Reading the interface of a minibinder for an SMI1/KNR4 family protein

The surface this binder covers is a hydrophobic patch, built from helices and neighboring loops and bordered by charged side chains. It belongs to an SMI1/KNR4 family protein from Superficieibacter electus.

Target sequence: MGTLLLPAADLPDGFCYPARFCRLIGQNLLDFDPWIVLTGQYLKIRYDGLRSRYPQRRLIPFARREDNDDVACWEAGKGEKVFIVHDFASPGWEQHETFECFADWFHHALDATLTFDDE

Starting minibinder, 67 residues: PVEELIEQLSPEEKIQLEFLLEILVDEGGGYGYAESSDEIRERLVRYFMLRRYRRERAAERQRRERP

The two are predicted to dock like this:
């Protein structure tokens, strides 16, 4: 667990991973093509990148699309909401969809994976 | 019937299905879904079957790429 997710020392003050997300990681439920849960070094690289590209936001990524630059994130200070960020967009133009909570994003991810045409 | 399809899942997949059902029913019911628990279960069974298929295709591709 400690090497799969970002350590508390690297996270914004007051942010904790939701318990059910941690349980998802523990059950190795990571692949919902085109959505992939970010872990390990890929998570760290994306986190550091998002902080550099969008320094006015406190984004914590947890999943990304394999077929585009969309990243699903929590944002410190903004509760349970999940923000879909189009990474590498100019600052101020990156914010796309918003979901009210992790579970709402997960409904979306399940729908996406069931309709994804994987060759 | 969805119950027959669930019986085809592995013991591990059944545990995973029950966990995912908790997420999708208990916390995510406000996403605009009005579907029954059985409809959500069918979607989850489809996910596990699709995941098996994708994993089998990936493994087959790896075997074909080895000399």
């Amino acid at each position: 667990m400690g090497t799969l997710l970002l350590p508390a020392a690297d996270l914004p003050d007051g942010f904790c991973y939701p318990a059910r997300f941690c349980r998802l990681i523990g059950q190795n439920l990571l692949d919902f093509d085109p959505w992939i849960v970010l872990t390990g070094q890929y998570l760290k690289i994306r986190y550091d990148g998002l902080r550099s590209r969008y320094p006015q936001r406190r984004l914590i990524p947890f999943a990304r699309r394999e077929d585009n630059d969309d990243v699903a994130c929590w944002e410190a200070g903004k509760g349970e909401k999940v923000f879909i960020v189009h990474d590498f967009a100019s600052p101020g133009w990156e914010q796309h969809e918003t979901f009210e909570c992790f579970a709402d994003w997960f409904h979306h991810a399940l729908d996406a994976t069931l309709t994804f045409d994987d060759e | 019937p969805v119950e027959e399809l669930i019986e085809q899942l592995s013991p591990e997949e059944k545990i995973q299905l029950e966990f995912l059902l908790e997420i999708l029913v208990d916390e995510g019911g406000g996403y605009g879904y009005a579907e029954s628990s059985d409809e959500i279960r069918e979607r989850l069974v489809r996910y596990f079957m699709l995941r098996r298929y994708r994993r089998e295709r990936a493994a087959e591709r790896q075997r074909r790429e080895r000399p």

The binder meets the target with its second and third helices and the loop between them. Every structure here is modeled, so each effect on binding is a prediction, not a measurement. Each mutant is compared with its parent, the best design so far. Residues belong to the binder unless identified as the target's.

Is R43→Q/Y47→K/R51→E an improvement over the starting design? In helix 3, R43 forms a salt bridge with target D111, Y47 rests against target F32, L110 and T113, and R51 grazes target L29. No, it is predicted to be a large step backward. No reliable bound arrangement emerges, perhaps because lysine puts a charge where an aromatic ring covered hydrophobic surface.

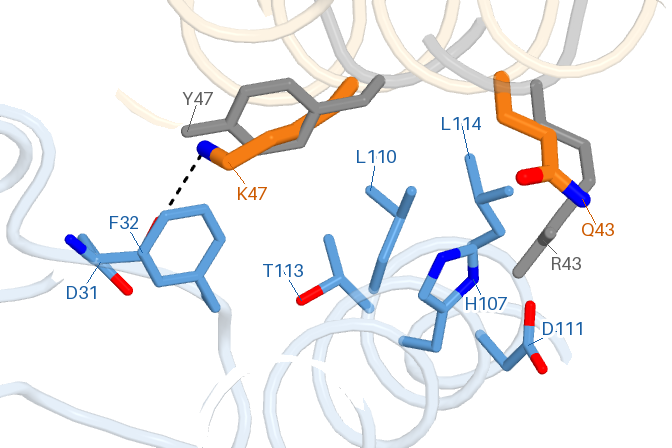
Y47→K and R43→Q near target F32, L110 and D111, with old side chains gray, new ones orange and target residues blue. The close-ups each come from a single predicted structure, whose polar contacts are dashed; the text goes by what most predictions agree on, which may be fewer bonds.

Does L24→Y/G28→D/Y33→T improve complementarity? L24 in helix 2 touches target F106 and H107, while in the loop G28 skims target D104 and Y33 leans on target H107. No, predicted binding worsens. Y24 shifts to target L110, and neither new loop residue holds a contact, suggesting a looser fit around the target histidine.

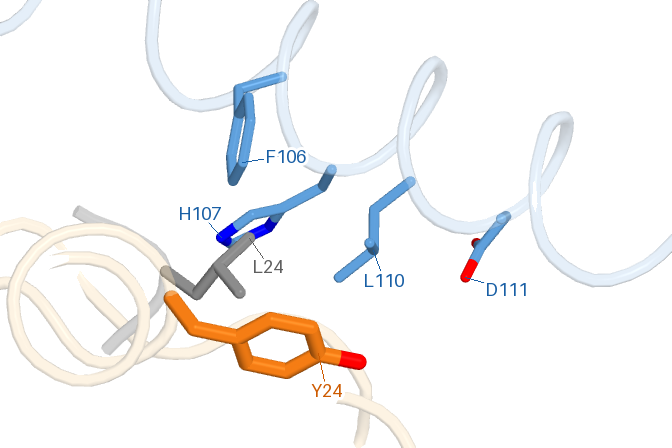
L24→Y beside target F106, H107 and L110.

Is Q16→S/L20→Y/R54→S a gain in affinity? In helix 2, Q16 hydrogen-bonds to the backbone of target Q27 and L20 covers target L29 and F106. In helix 3, R54 bonds to the target backbone at T113 and F116. No, expected affinity drops sharply, and the binder cannot be placed with confidence. The serines may be too short to keep those bonds, and tyrosine may crowd the patch.

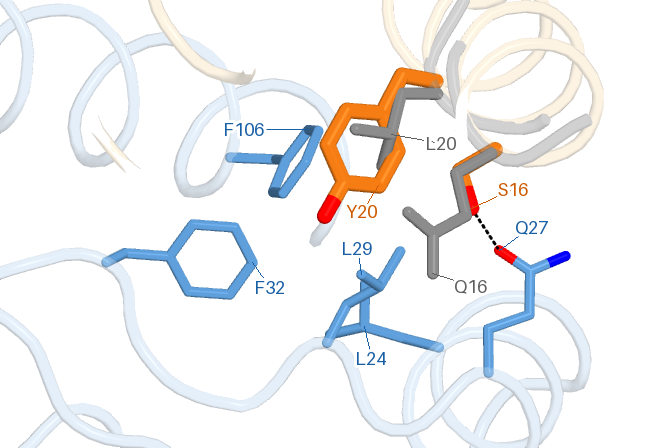
L20→Y and Q16→S near target Q27, L29 and F106.

Should you prioritize Q16→A/F19→Y/R54→L? It replaces the same two hydrogen-bonding residues, plus a helix 2 ring lying across target R20, R23, L24, Q27 and L29. No, predicted binding falls steeply. Y19 keeps only target R23 and Q27, while A16 and L54 lose their bonds to the target backbone, probably a substantial cost.

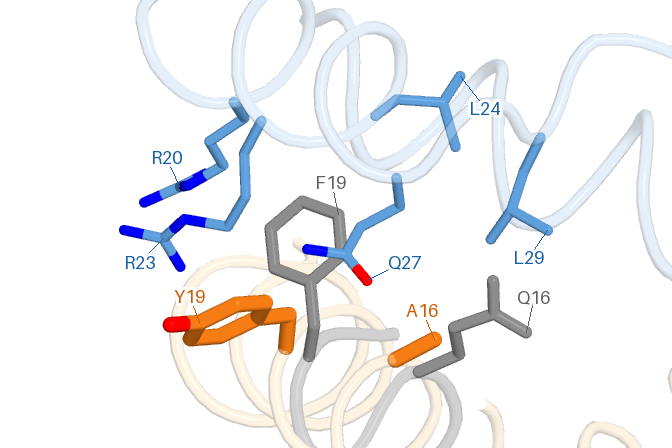
F19→Y and Q16→A near target R23, Q27 and L29.

Does Q16→K/Y33→K/F48→H help or harm? Q16 touches target Q27 and L29, Y33 meets target H107, and F48 in helix 3 brushes target L29. It harms modeled binding. K16 preserves the backbone bond and H48 stays peripheral, but K33 leaves the target histidine, making lost aromatic packing a plausible cause.

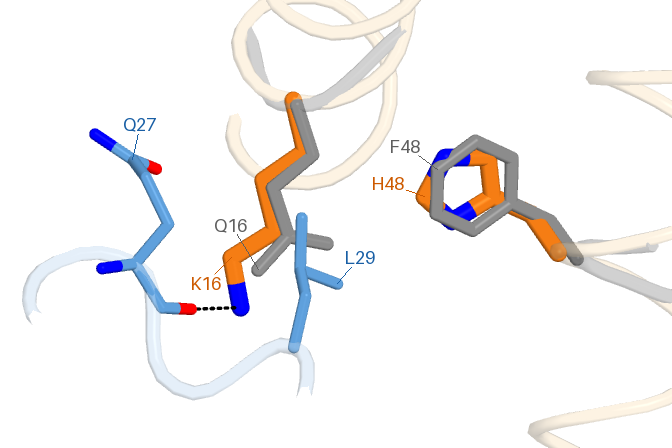
Q16→K and F48→H beside target Q27 and L29.

Is F19→S/E22→D/Y47→E better than the parent? Both rings cover hydrophobic surface, and E22 in helix 2 pairs with target R20 and R23. No, the prediction is a major setback, with no dependable complex. Exchanging two rings for polar groups likely removes too much packing.

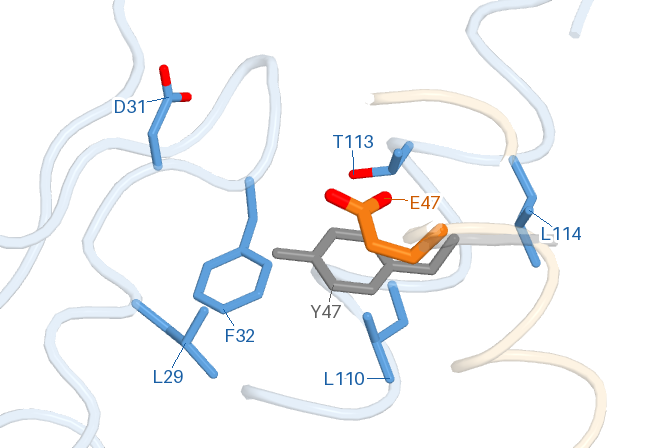
Y47→E near target D31, F32 and L110.

Does F19→Y/E22→D/E27→H make a better fit? All three original residues contact target R20, the loop's E27 through a salt bridge. No, predicted binding is about unchanged. Y19 touches target R23 and Q27, D22 pairs with target R23, and H27 hydrogen-bonds to target D104. That new bond may offset the lost arginine contacts.

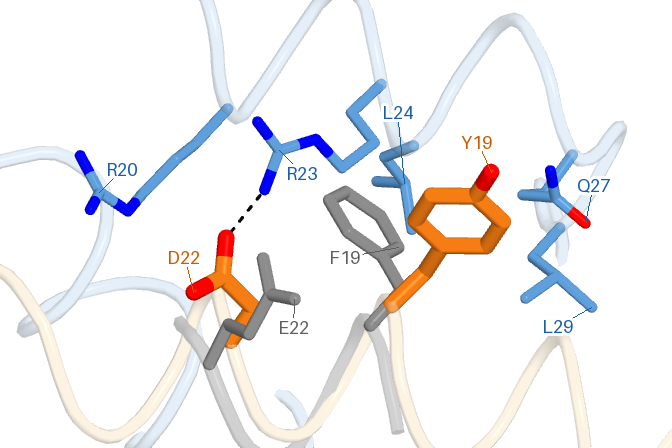
F19→Y and E22→D near target R20, R23 and Q27.

Does F19→L/G28→K/G29→S gain affinity? F19 spreads from target R20 to L29, whereas the two loop glycines have little or no contact. Yes, predicted affinity improves, and this mutant becomes the parent. L19 touches target R23 and Q27, K28 forms a salt bridge with target E80, and S29 hydrogen-bonds to target D104. Giving these acids partners plausibly helps, though no mutation is tested alone.

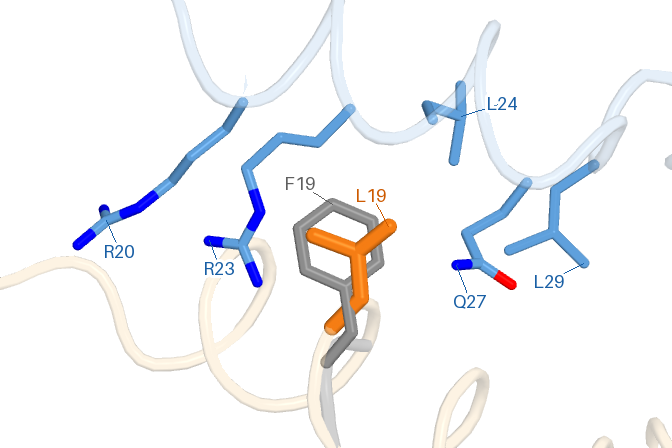
F19→L beside target R23, L24 and Q27.

Does I15→S/I40→T/Y53→H deserve priority? I15 in helix 2 grazes target Q27; in helix 3, I40 touches target H107 and Y53 just reaches target E119. Not particularly, since computed binding is about the same. S15 stays marginal and the other two hold no contact, suggesting that these positions contribute little. The parent stays.

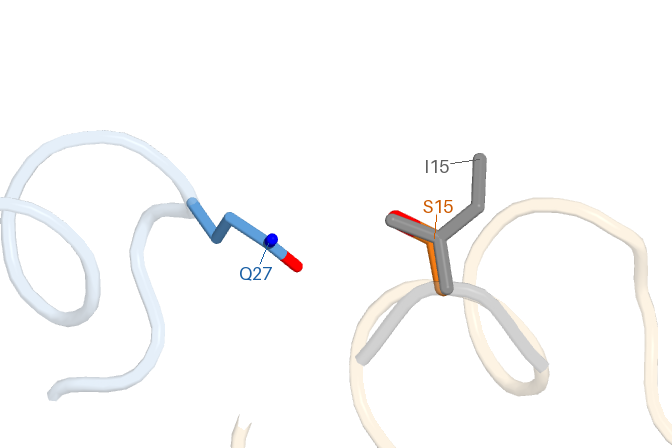
I15→S beside target Q27.

Is Q16→F/E22→Q/L24→M helpful or harmful? Q16 bonds to target Q27, E22 pairs with target R23, and L24 sits against target F106 and H107. It is predicted to harm binding. M24 adds target L110, but F16 cannot make the side-chain hydrogen bond and Q22 trades a salt bridge for a neutral bond. The polar losses may outweigh the extra packing.

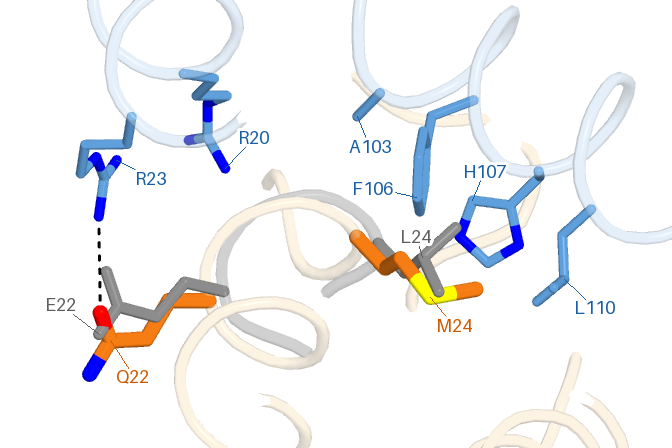
L24→M and E22→Q near target R23, F106 and H107.

Is L24→A/E27→S/R61→I an improvement over the parent? L24 lies against target F106 and H107, while neither E27 nor helix 3's R61 has a lasting contact in this parent. Yes, it is a predicted improvement, and all three mutations carry forward. A24 keeps its backbone bond to target H107, S27 and the K28 backbone bond to target D104, and I61 stays off the interface. A smaller residue at 24 may let the loop settle closer.

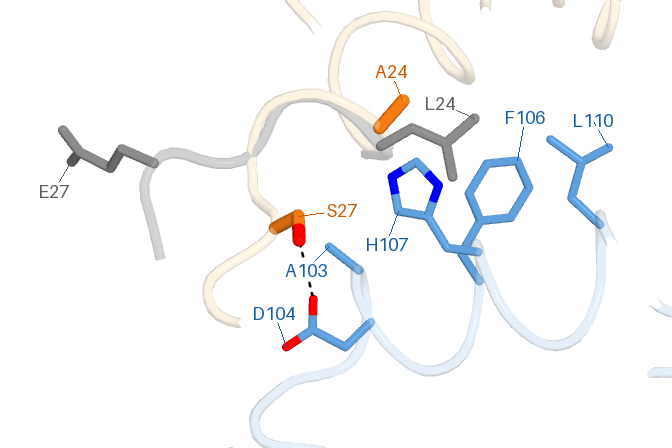
L24→A and E27→S near target D104, F106 and H107.

Does L19→F/A24→W/F48→Y improve complementarity? L19 covers target R23, L24 and Q27, A24 bonds to target H107, and F48 skims target L29. No, modeled binding worsens greatly. F19 adds target R20 and W24 meets target H107 and L110, but Y33 and L44 lose their hold on those last two. The bulky tryptophan may displace its neighbors.

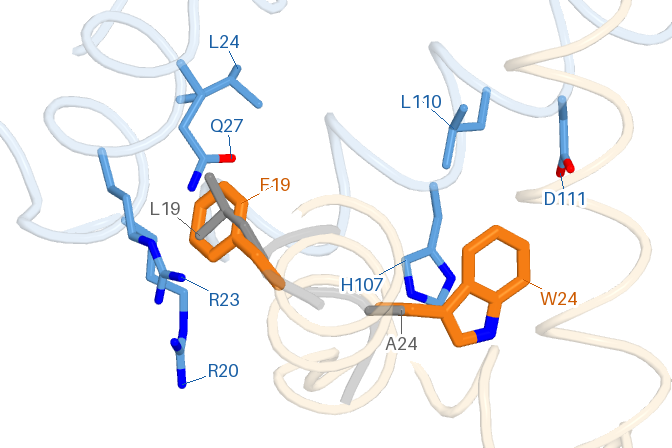
L19→F and A24→W near target R20, H107 and L110.

Does L19→Y/S27→N/R55→Y raise affinity? L19 touches target R23, L24 and Q27, S27 bonds to target D104, and R55 in helix 3 pairs with target D31. No, it reduces expected affinity. Y19 loses target L24, N27 instead rests on target A103 and H107, and Y55 disengages. Losing bonds to both acids is a likely explanation.

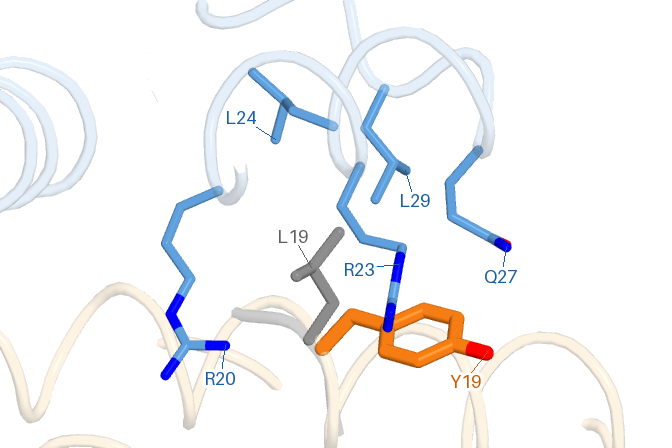
L19→Y beside target R23, L24 and Q27.

Should you put S27→G/L44→M/L50→M ahead of the parent? S27 bonds to target D104; in helix 3, L44 covers target F106 and L110, and L50 covers target L114. No, predicted binding falls. G27 loses the bond, M44 makes no stable contact, and M50 moves to target T113. The missing hydroxyl and the more flexible methionines could each contribute.

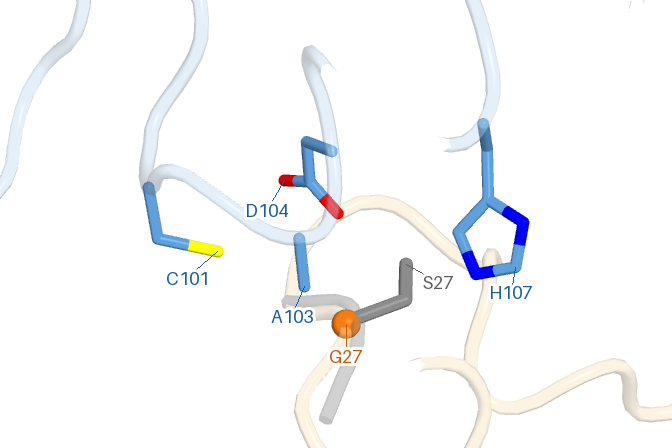
S27→G near target C101, A103 and D104.

Does L20→M/A24→Q/L50→S help or harm? L20 meets target L29 and F106, A24 bonds to target H107, and L50 touches target L114. It harms predicted binding severely. M20 keeps its partners, but Q24 loses the backbone bond and S50 lets go. Crowding at 24 and lost hydrophobic cover at 50 are both plausible causes.

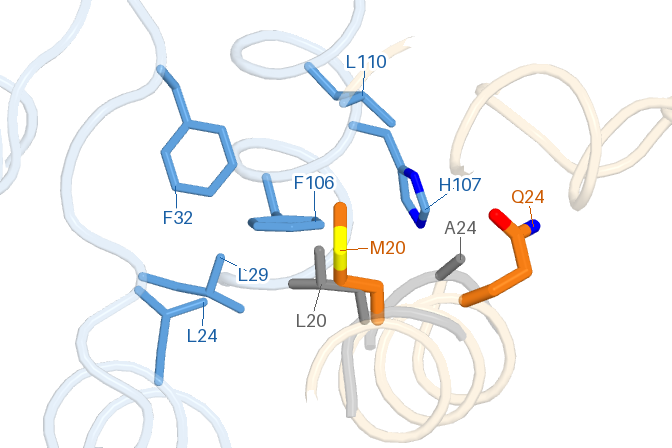
L20→M and A24→Q near target L29, F106 and H107.

Is E22→Q/D26→N/R54→E a step forward? E22 and D26 in helix 2 pair with target R20, while R54 bonds to the target backbone and pairs with target D118. No, it is a large predicted step backward. The two amides only graze the target arginine, and E54 loses contact. Neutralizing two acids and placing another near an acidic target loop probably spoils the charge match at both sites.

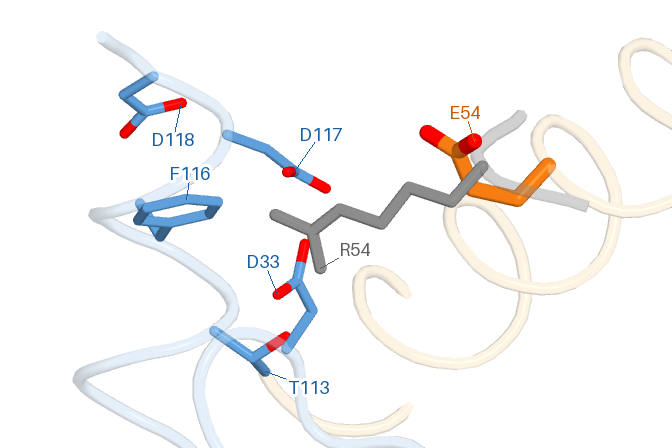
R54→E near target T113, F116 and D118.

The best design overall carries F19→L/L24→A/E27→S/G28→K/G29→S/R61→I. It is predicted to bind better than the start, with a confidently modeled interface.

Final sequence: PVEELIEQLSPEEKIQLELLLEIAVDSKSGYGYAESSDEIRERLVRYFMLRRYRRERAAEIQRRERP

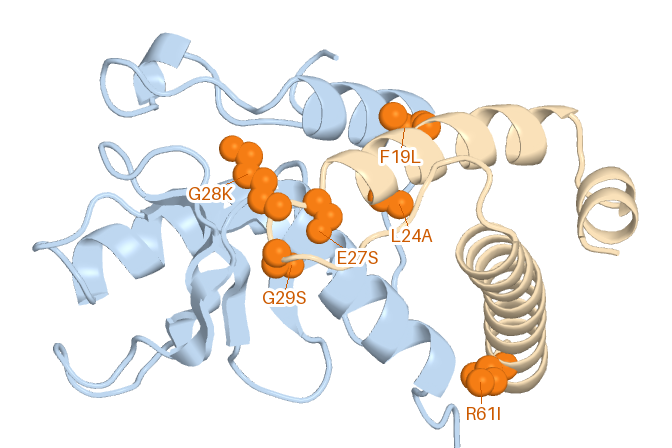
The final complex, with the target pale blue, the binder pale orange and side chains that differ from the start as orange spheres.

Because the mutations come in groups, preferences at single positions remain inferences. The predictions favor a hydrophobic center, with L20, I23, L44, Y47 and L50 covering target L29, F32, F102, F106, L110 and L114. Beside it they favor leucine at 19 and a small alanine at 24.

Around the rim, they favor acids at 22 and 26 facing the target arginines, serines at 27 and 29 for target D104, and lysine at 28 for target E80. Arginines at 43, 51, 54 and 55 meet target D111, D31 and D118, while Q16, Y47 and R54 hydrogen-bond to the target backbone. The predictions argue against bulk at 24, charge at 47, and giving up the ring at 33 or the arginine at 54.